Shaping a minibinder against a COQ9 domain protein

The target is a COQ9 C-terminal domain-containing protein from Alphaproteobacteria, possibly just one domain of it. Its site is mostly helical, with leucines and aromatic rings set among polar side chains, many of them positively charged. The binder is a helical miniprotein of 82 residues.

Target sequence: MNNRSNIIEVINIILKYYRKNTSFNVLLDRVVEEIRPSKKFTEQLRNEIFDDGYASFFSLINSIINEEICKGKPKDFNKYRVNEKIKFFIFYRIHIINKLFERKRVLTITLKHKSLLGLQKLLFNISDEIWYQSGDESTDFNYYSKRVILMNIYLSSYLYSIYDNSNDLGKTKLFIDKQISRVLKFGKVKSNFKSLFYPKTM

Starting binder: MVEEYYEFFVNLFFSFYSIGDDDDDEYKEEVEEEQEESEELLEELEELADEGNKEEMKKLVQESGDPVVIALAVLYDLKDEL

Folding the sequences together gives this model.
């Protein structure tokens, strides 16, 4: 059974009907009207899957994205350099959102239903996860600067992607490279931070 | 409301300028030049927005590498929903 496919369909119906000031229960009513699920699944949607409304919605989207990122890793990913892994995670997270959902609608809901502190924490957690998954275990003074750098690159790249209609977000992929260059030019970071993006000369 | 999100994005996008040693006068001049270039693009974007010229706004965003310009354009697109 495609439980995951059913959940993705539900999320997309929610995104389709989302408007400001819409209660989450109204969005669930739209889901029930459109797909006419079983009584059992309707109770699961209301009482289990989305029991915390928008908070459950964001948690579920994040879970789906993380599962798809894991599935999408190249087979020789473990041999990638740290900077290549970072680029992969930034791009592929945006690619998954574009593939599965309406990225402009996801942004709208996020901005409306997260506080600015919540948005800052979300971006920091995404950045922290990317650094961890890329194999960087350092706890040196660069810990927070590394997260700020990736928050910048990820957010600017996501916003740019809203206007990218190219196949498989090819323009966004190039934009990520430009943002890495821009940030490192003006970041004034220690040598080990630059060595992650510029391999040492033999 | 939109202004609060704009300020959040601007502060985030310029936060990396404070990484490392910030007593360097040459670095400060580079930052000021980058900010002046950004302000010129923002003025162009605002004129296009006042004219309702969405197609030229998209063109400016697609050609721009400036995240502040991109952020403002997105916020203009979303303002009625936020």
């Amino acid at each position: 059974m495609n439980n995951r496919s059913n959940i993705i369909e539900v999320i997309n119906i929610i995104l389709k009907y989302y408007r400001k000031n819409t209660s989450f229960n109204v969005l669930l009513d739209r889901v029930v009207e459109e797909i006419r699920p079983s009584k059992k699944f309707t109770e699961q949607l209301r009482n289990e899957i989305f029991d915390d409304g928008y908070a459950s919605f964001f948690s579920l989207i994040n879970s789906i994205i993380n599962e798809e990122i894991c599935k999408g890793k190249p087979k020789d990913f473990n041999k990638y350099r740290v900077n290549e892994k970072i680029k992969f995670f930034i791009f592929y997270r945006i690619h998954i959102i574009n593939k599965l959902f309406e990225r402009k609608r996801v942004l709208t809901i996020t901005l409306k239903h997260k506080s600015l502190l919540g948005l800052q924490k979300l971006l920091f957690n995404i950045s922290d996860e990317i650094w961890y998954q890329s194999g960087d275990e350092s706890t040196d003074f660069n810990y927070y600067s590394k997260r700020v750098i990736l928050m910048n690159i990820y957010l600017s790249s996501y916003l740019y992607s809203i206007y990218d209609n190219s196949n498989d977000l090819g323009k966004t992929k190039l934009f990520i490279d430009k943002q890495i260059s821009r940030v490192l030019k003006f970041g004034k970071v220690k040598s080990n931070f630059k060595s992650l993006f510029y391999p040492k000369t033999m | 409301m939109v202004e609060e999100y704009y300020e959040f994005f601007v502060n985030l996008f310029f936060s990396f300028y404070s990484i490392g040693d910030d007593d360097d006068d040459e670095y400060k001049e580079e930052v000021e030049e980058e900010q002046e270039e950004s302000e010129e693009l923002l003025e162009e974007l605002e004129e296009l927005a006042d004219e309702g010229n969405k197609e030229e706004m998209k063109k400016l965003v697609q050609e721009s590498g400036d995240p502040v310009v991109i952020a403002l354009a997105v916020l203009y697109d979303l303002k009625d929903e936020l």

Every structure and outcome here is computed, and none has been confirmed by experiment. Each step edits the reference, meaning the best binder so far, and only an improvement replaces it.

The first step combines Y17F and G65D. Binder Y17 rests against target F186, and the backbone of loop residue G65 hydrogen-bonds to target Q179. Compared with the reference, the pair is predicted to reduce affinity. D65 keeps that bond and adds a salt bridge to target K178, but F17 has no stable partner, and hydrogen bonds to target Y163 disappear elsewhere. Either edit could be responsible.

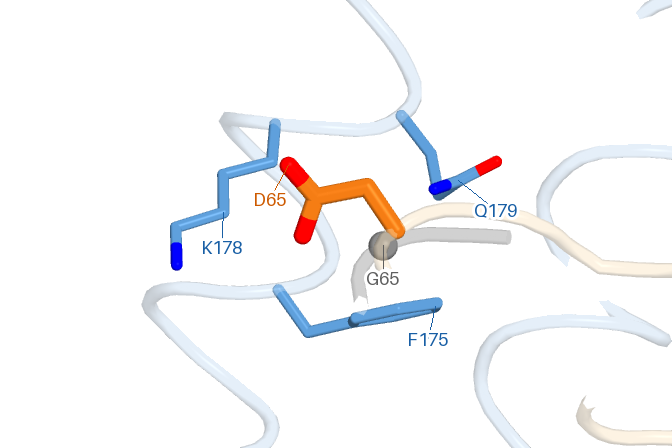
G65D beside target F175, K178 and Q179, with the old residue gray, the new one orange and target residues blue. Here and below, any dashes link polar atoms that lie close in one sampled model; only those that persist from model to model count as bonds in the text.

E34D shortens a second-helix acid that pairs with target R182 and touches F186. Were the binder to take it on, the expected result would be no change in binding. Aspartate keeps both contacts, so the extra reach seems unnecessary.

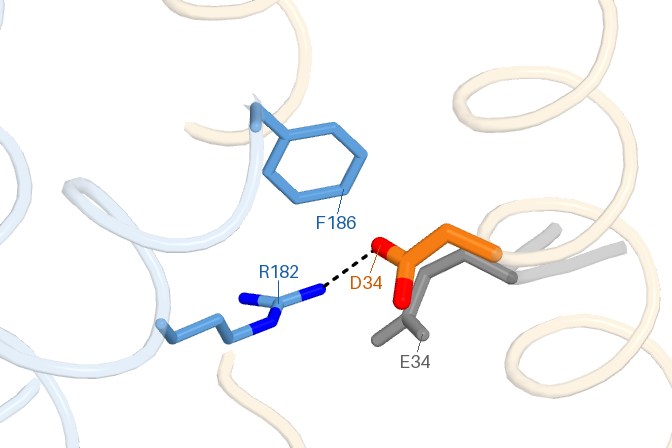
E34D with target R182 and F186.

L82D changes the binder's terminal residue, which leans on target L111 and hydrogen-bonds through its backbone to target K112. In predicted binding, the advantage goes to the reference. D82 forms a salt bridge with that lysine but leaves the leucine, suggesting that a charge pair here is a poor substitute for hydrophobic contact.

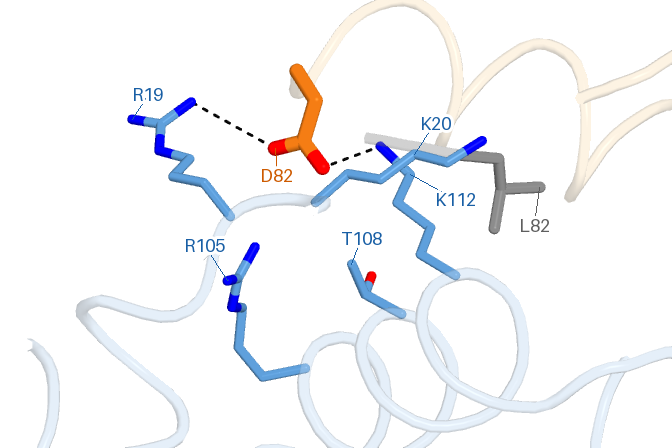
L82D near target R105, T108 and K112, with the old binder laid onto the new pose.

Next come D24Q and P67Y. Loop residue D24 forms a salt bridge with target K188, while P67, in the fourth helix, touches target R182. Modelled affinity is lower than the reference's. Q24 finds no lasting contact, and Y67 reaches target S156 and L159 as binder F13 loses target N152 and L159. The missing charge or crowding by the new ring could explain this.

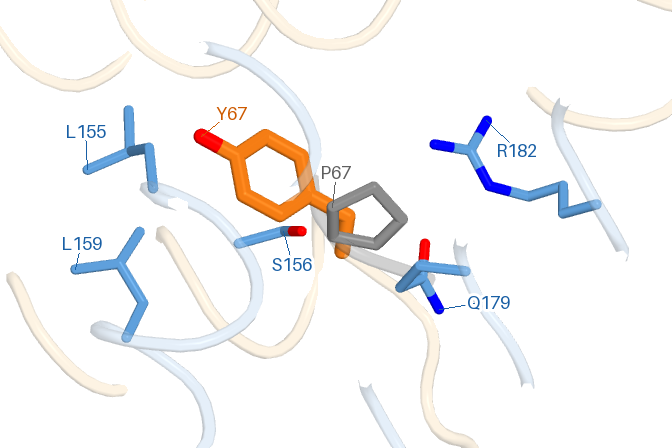
P67Y among target S156, L159 and R182.

D24W replaces the same acid, and V74Y enlarges a fourth-helix valine lying against target L159 and Y163. Together they are predicted to reduce affinity sharply. W24 makes no consistent contact, whereas Y74 spreads across target K104, L107, L111, L159 and I162 and hydrogen-bonds to T108. Binder Y17, I19 and G65 all lose contacts, so the bulky ring may shift the fit, though the lost salt bridge could also matter.

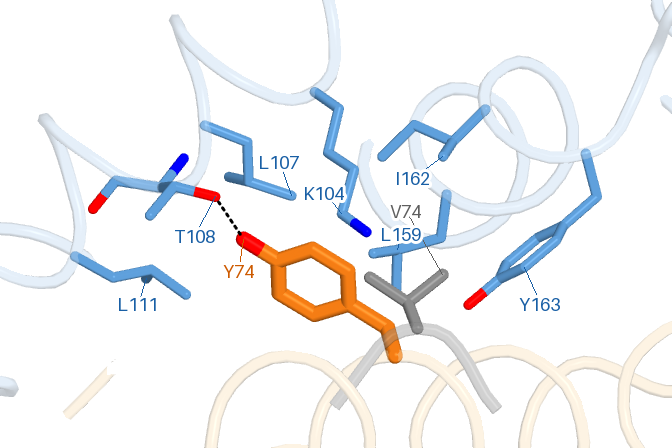
V74Y amid target L107, T108, L111, L159 and Y163.

I70V trims a fourth-helix side chain nestled against target L159, Y160 and F175. With this edit, binding would be expected to stay about the same. Valine reaches the same partners, which probably makes the missing carbon dispensable.

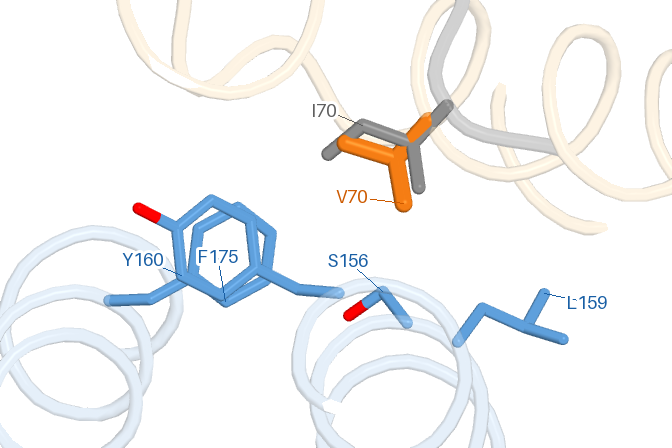
I70V with target L159, Y160 and F175.

F13T removes a first-helix ring that lies across target N152, L155, S156 and L159. The reference has the advantage in computed binding. T13 offers only a backbone hydrogen bond to target N152, and is probably too small and polar to cover this surface.

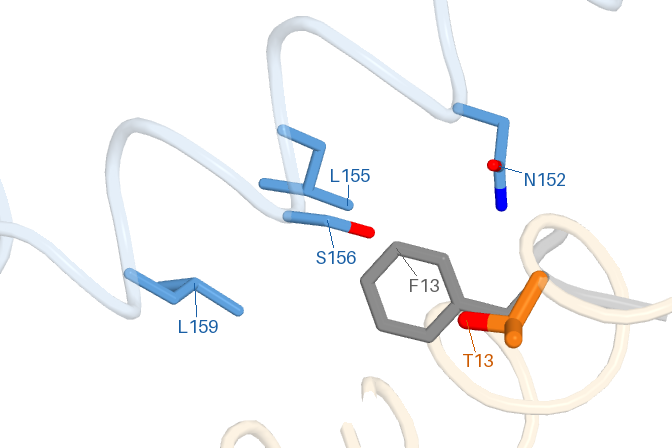
F13T facing target N152, L155, S156 and L159.

F9V and P67L alter a first-helix ring touching target L155 and the proline beside target R182. Predicted affinity is far lower. V9 still meets its leucine, but L67 only grazes its surroundings, and binder G65 loses its bond to target Q179. That bond also vanished in the P67Y variant, so proline may help set the local backbone, although neither replacement was tried alone.

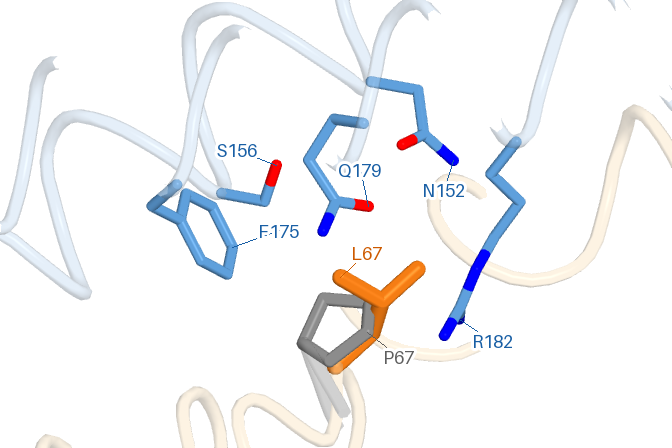
P67L near target S156, Q179 and R182.

E81I replaces a fourth-helix glutamate that forms a salt bridge with target R105. The edit is predicted to weaken affinity. I81 touches target T108 and makes a backbone hydrogen bond to K112, which apparently does not repay the loss of an acid beside this basic patch.

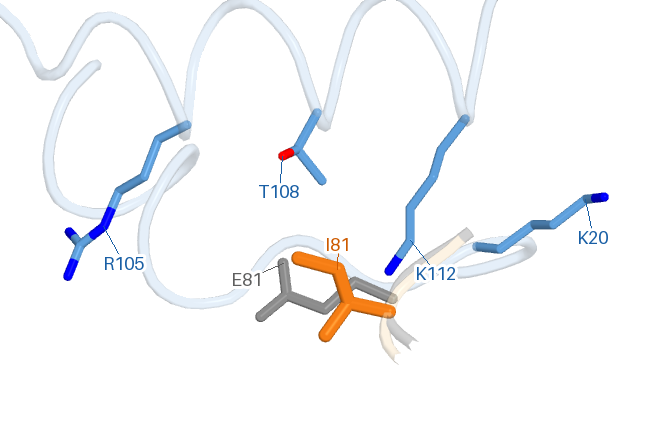
E81I with target R105, T108 and K112.

I19P puts proline into the first helix, where isoleucine meets target S145 and I149. Were the binder to adopt it, modelled binding would be essentially unchanged. P19 has no persistent partner, while binder L12 and F16 pick up contacts with target N152 and G187, respectively. The isoleucine may contribute little, or those gains may compensate.

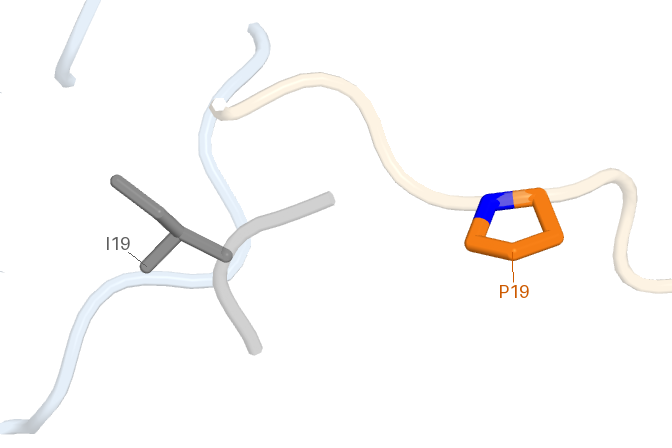
I19P, with the old binder laid onto the new pose and no target residue close enough to draw.

With the starting binder still the reference, the next step makes L12F and D77L. In the first helix, L12 touches target M151 and L155 and hydrogen-bonds through its backbone to N152. In the fourth, D77 pairs with target K104 and hydrogen-bonds to Y163. Predicted binding favors the variant, which becomes the reference. F12 spans target L123, M151, N152 and L155, and L77 lies against the ring of target Y163. Better hydrophobic coverage is a plausible reason, but the credit cannot be divided between the edits.

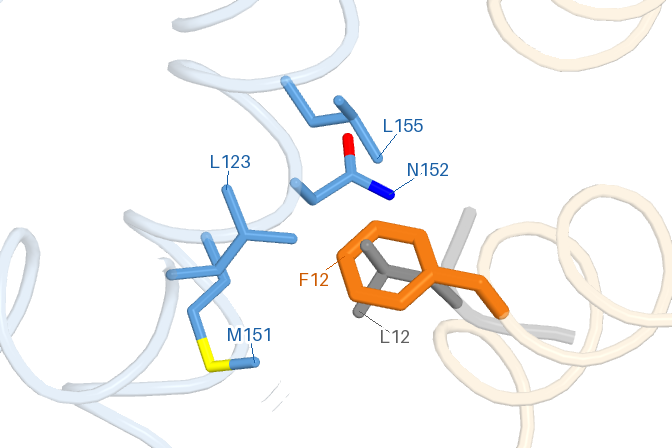
L12F among target L123, M151, N152 and L155.

G65I adds a branched side chain to the loop glycine bonded to target Q179. Computed affinity is similar, so the reference stands. The backbone bond survives, as it did with aspartate, suggesting that it does not require glycine.

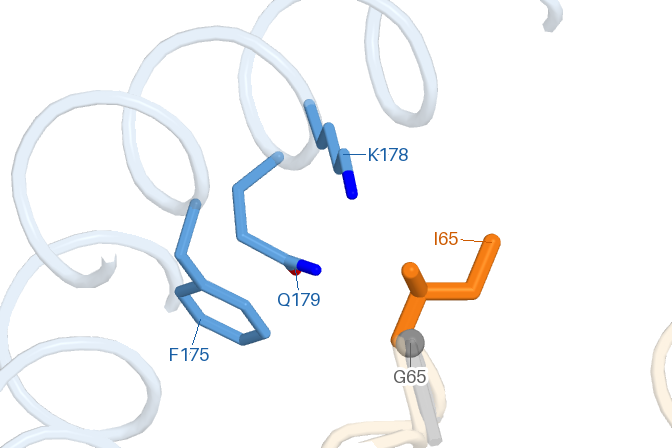
G65I beside target F175, K178 and Q179.

F8I and Y27E replace two rings. First-helix F8 contacts target L116, L119 and Q120, while second-helix Y27 rests on target F186 and hydrogen-bonds to its backbone. The pair is predicted to reduce affinity greatly. I8 retains only target L116, and E27 shifts to target G187. Lost aromatic coverage at either position, or both, is the likely cost.

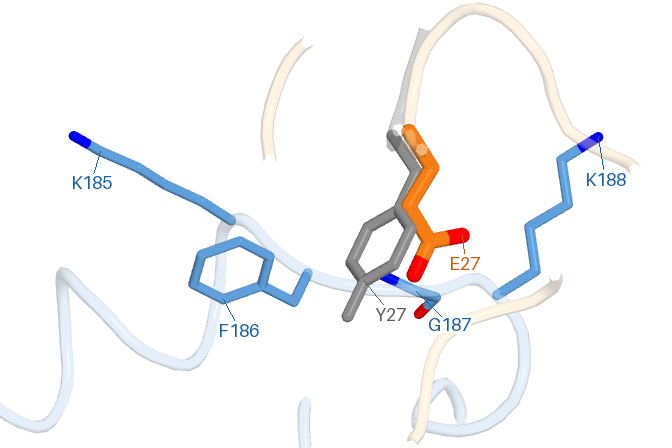
Y27E near target F186, G187 and K188.

E34Q neutralizes a glutamate that, in the current reference, touches only target F186. Taking it on would leave predicted binding about the same. Glutamine keeps that contact, and together with E34D this suggests that neither charge nor exact length is critical here.

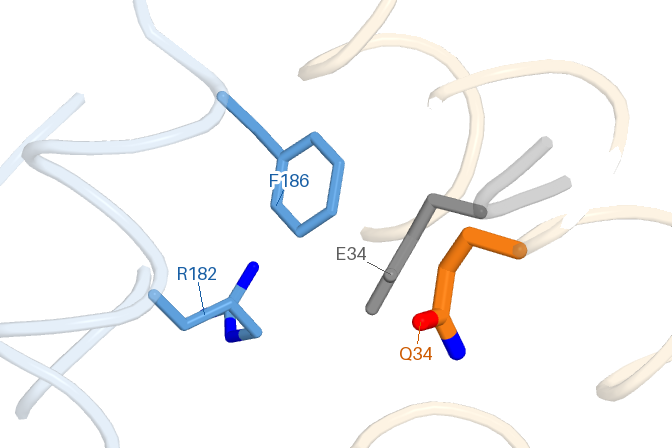
E34Q with target R182 and F186.

E30L changes another second-helix glutamate lying against target F186. The advantage in modelled binding goes to the variant, and it becomes the reference. L30 touches target K185 as well as F186, while binder F16 gains target R182 and F193. Leucine probably suits the aromatic ring and the lysine's hydrocarbon stem better than an acid does.

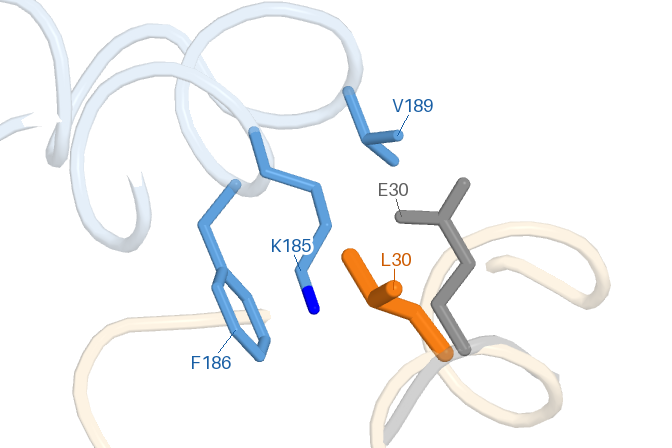
E30L beside target K185, F186 and V189.

F12L and L30F restore leucine where the ring spans target L123, M151, N152 and L155, and enlarge the leucine beside target K185 and F186. Predicted affinity is lower, so neither edit is kept. L12 holds only target M151 and a backbone bond to N152, while F30 gains no new partners. This fits a preference for phenylalanine at binder position 12, though excess bulk at 30 could contribute.

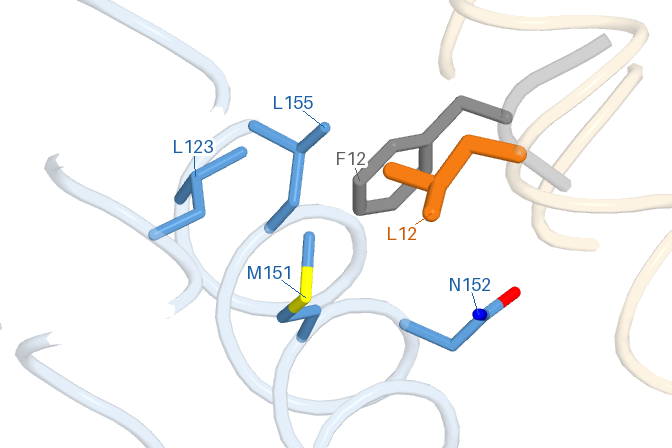
F12L among target L123, M151, N152 and L155.

The best design overall carries L12F, E30L and D77L. It is predicted to bind far better than the start, and its interface is modelled with confidence.

Final binder: MVEEYYEFFVNFFFSFYSIGDDDDDEYKELVEEEQEESEELLEELEELADEGNKEEMKKLVQESGDPVVIALAVLYLLKDEL

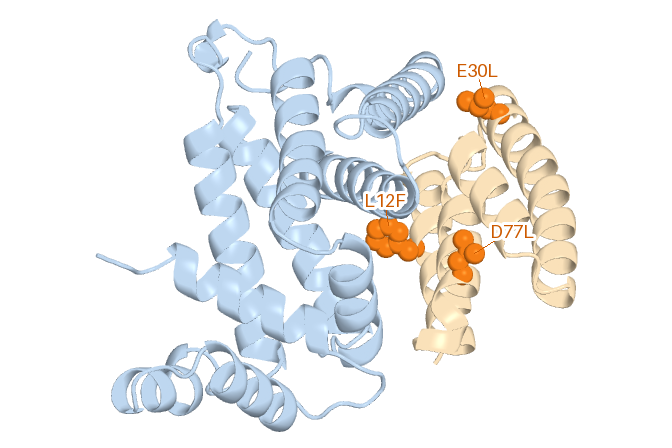
The whole final complex, with the target pale blue, the binder pale orange and side chains that differ from the start as orange spheres.

The predictions favor an aromatic face on the binder's first helix, with Y5, F8, F9, F12, F13 and F16 covering the target from L111 and L116 through L155 to F186. Among these, the evidence is cleanest for F13. On the second helix they favor leucine at 30, alongside Y27, against target F186. On the fourth, the favored design presents isoleucine at 70, where valine also serves, with V74 and L77 around target L159 and Y163. It ends with an acid at 81 and a hydrophobic residue at 82.

Binder positions 19, 34 and 65 appear to allow some variety. The predictions argue against shrinking the interface rings and, less certainly because those edits came in pairs, against replacing D24 or P67 or putting a large ring at 74. Above all, they favor preserving well-fitted hydrophobic contact over trading it for a new salt bridge.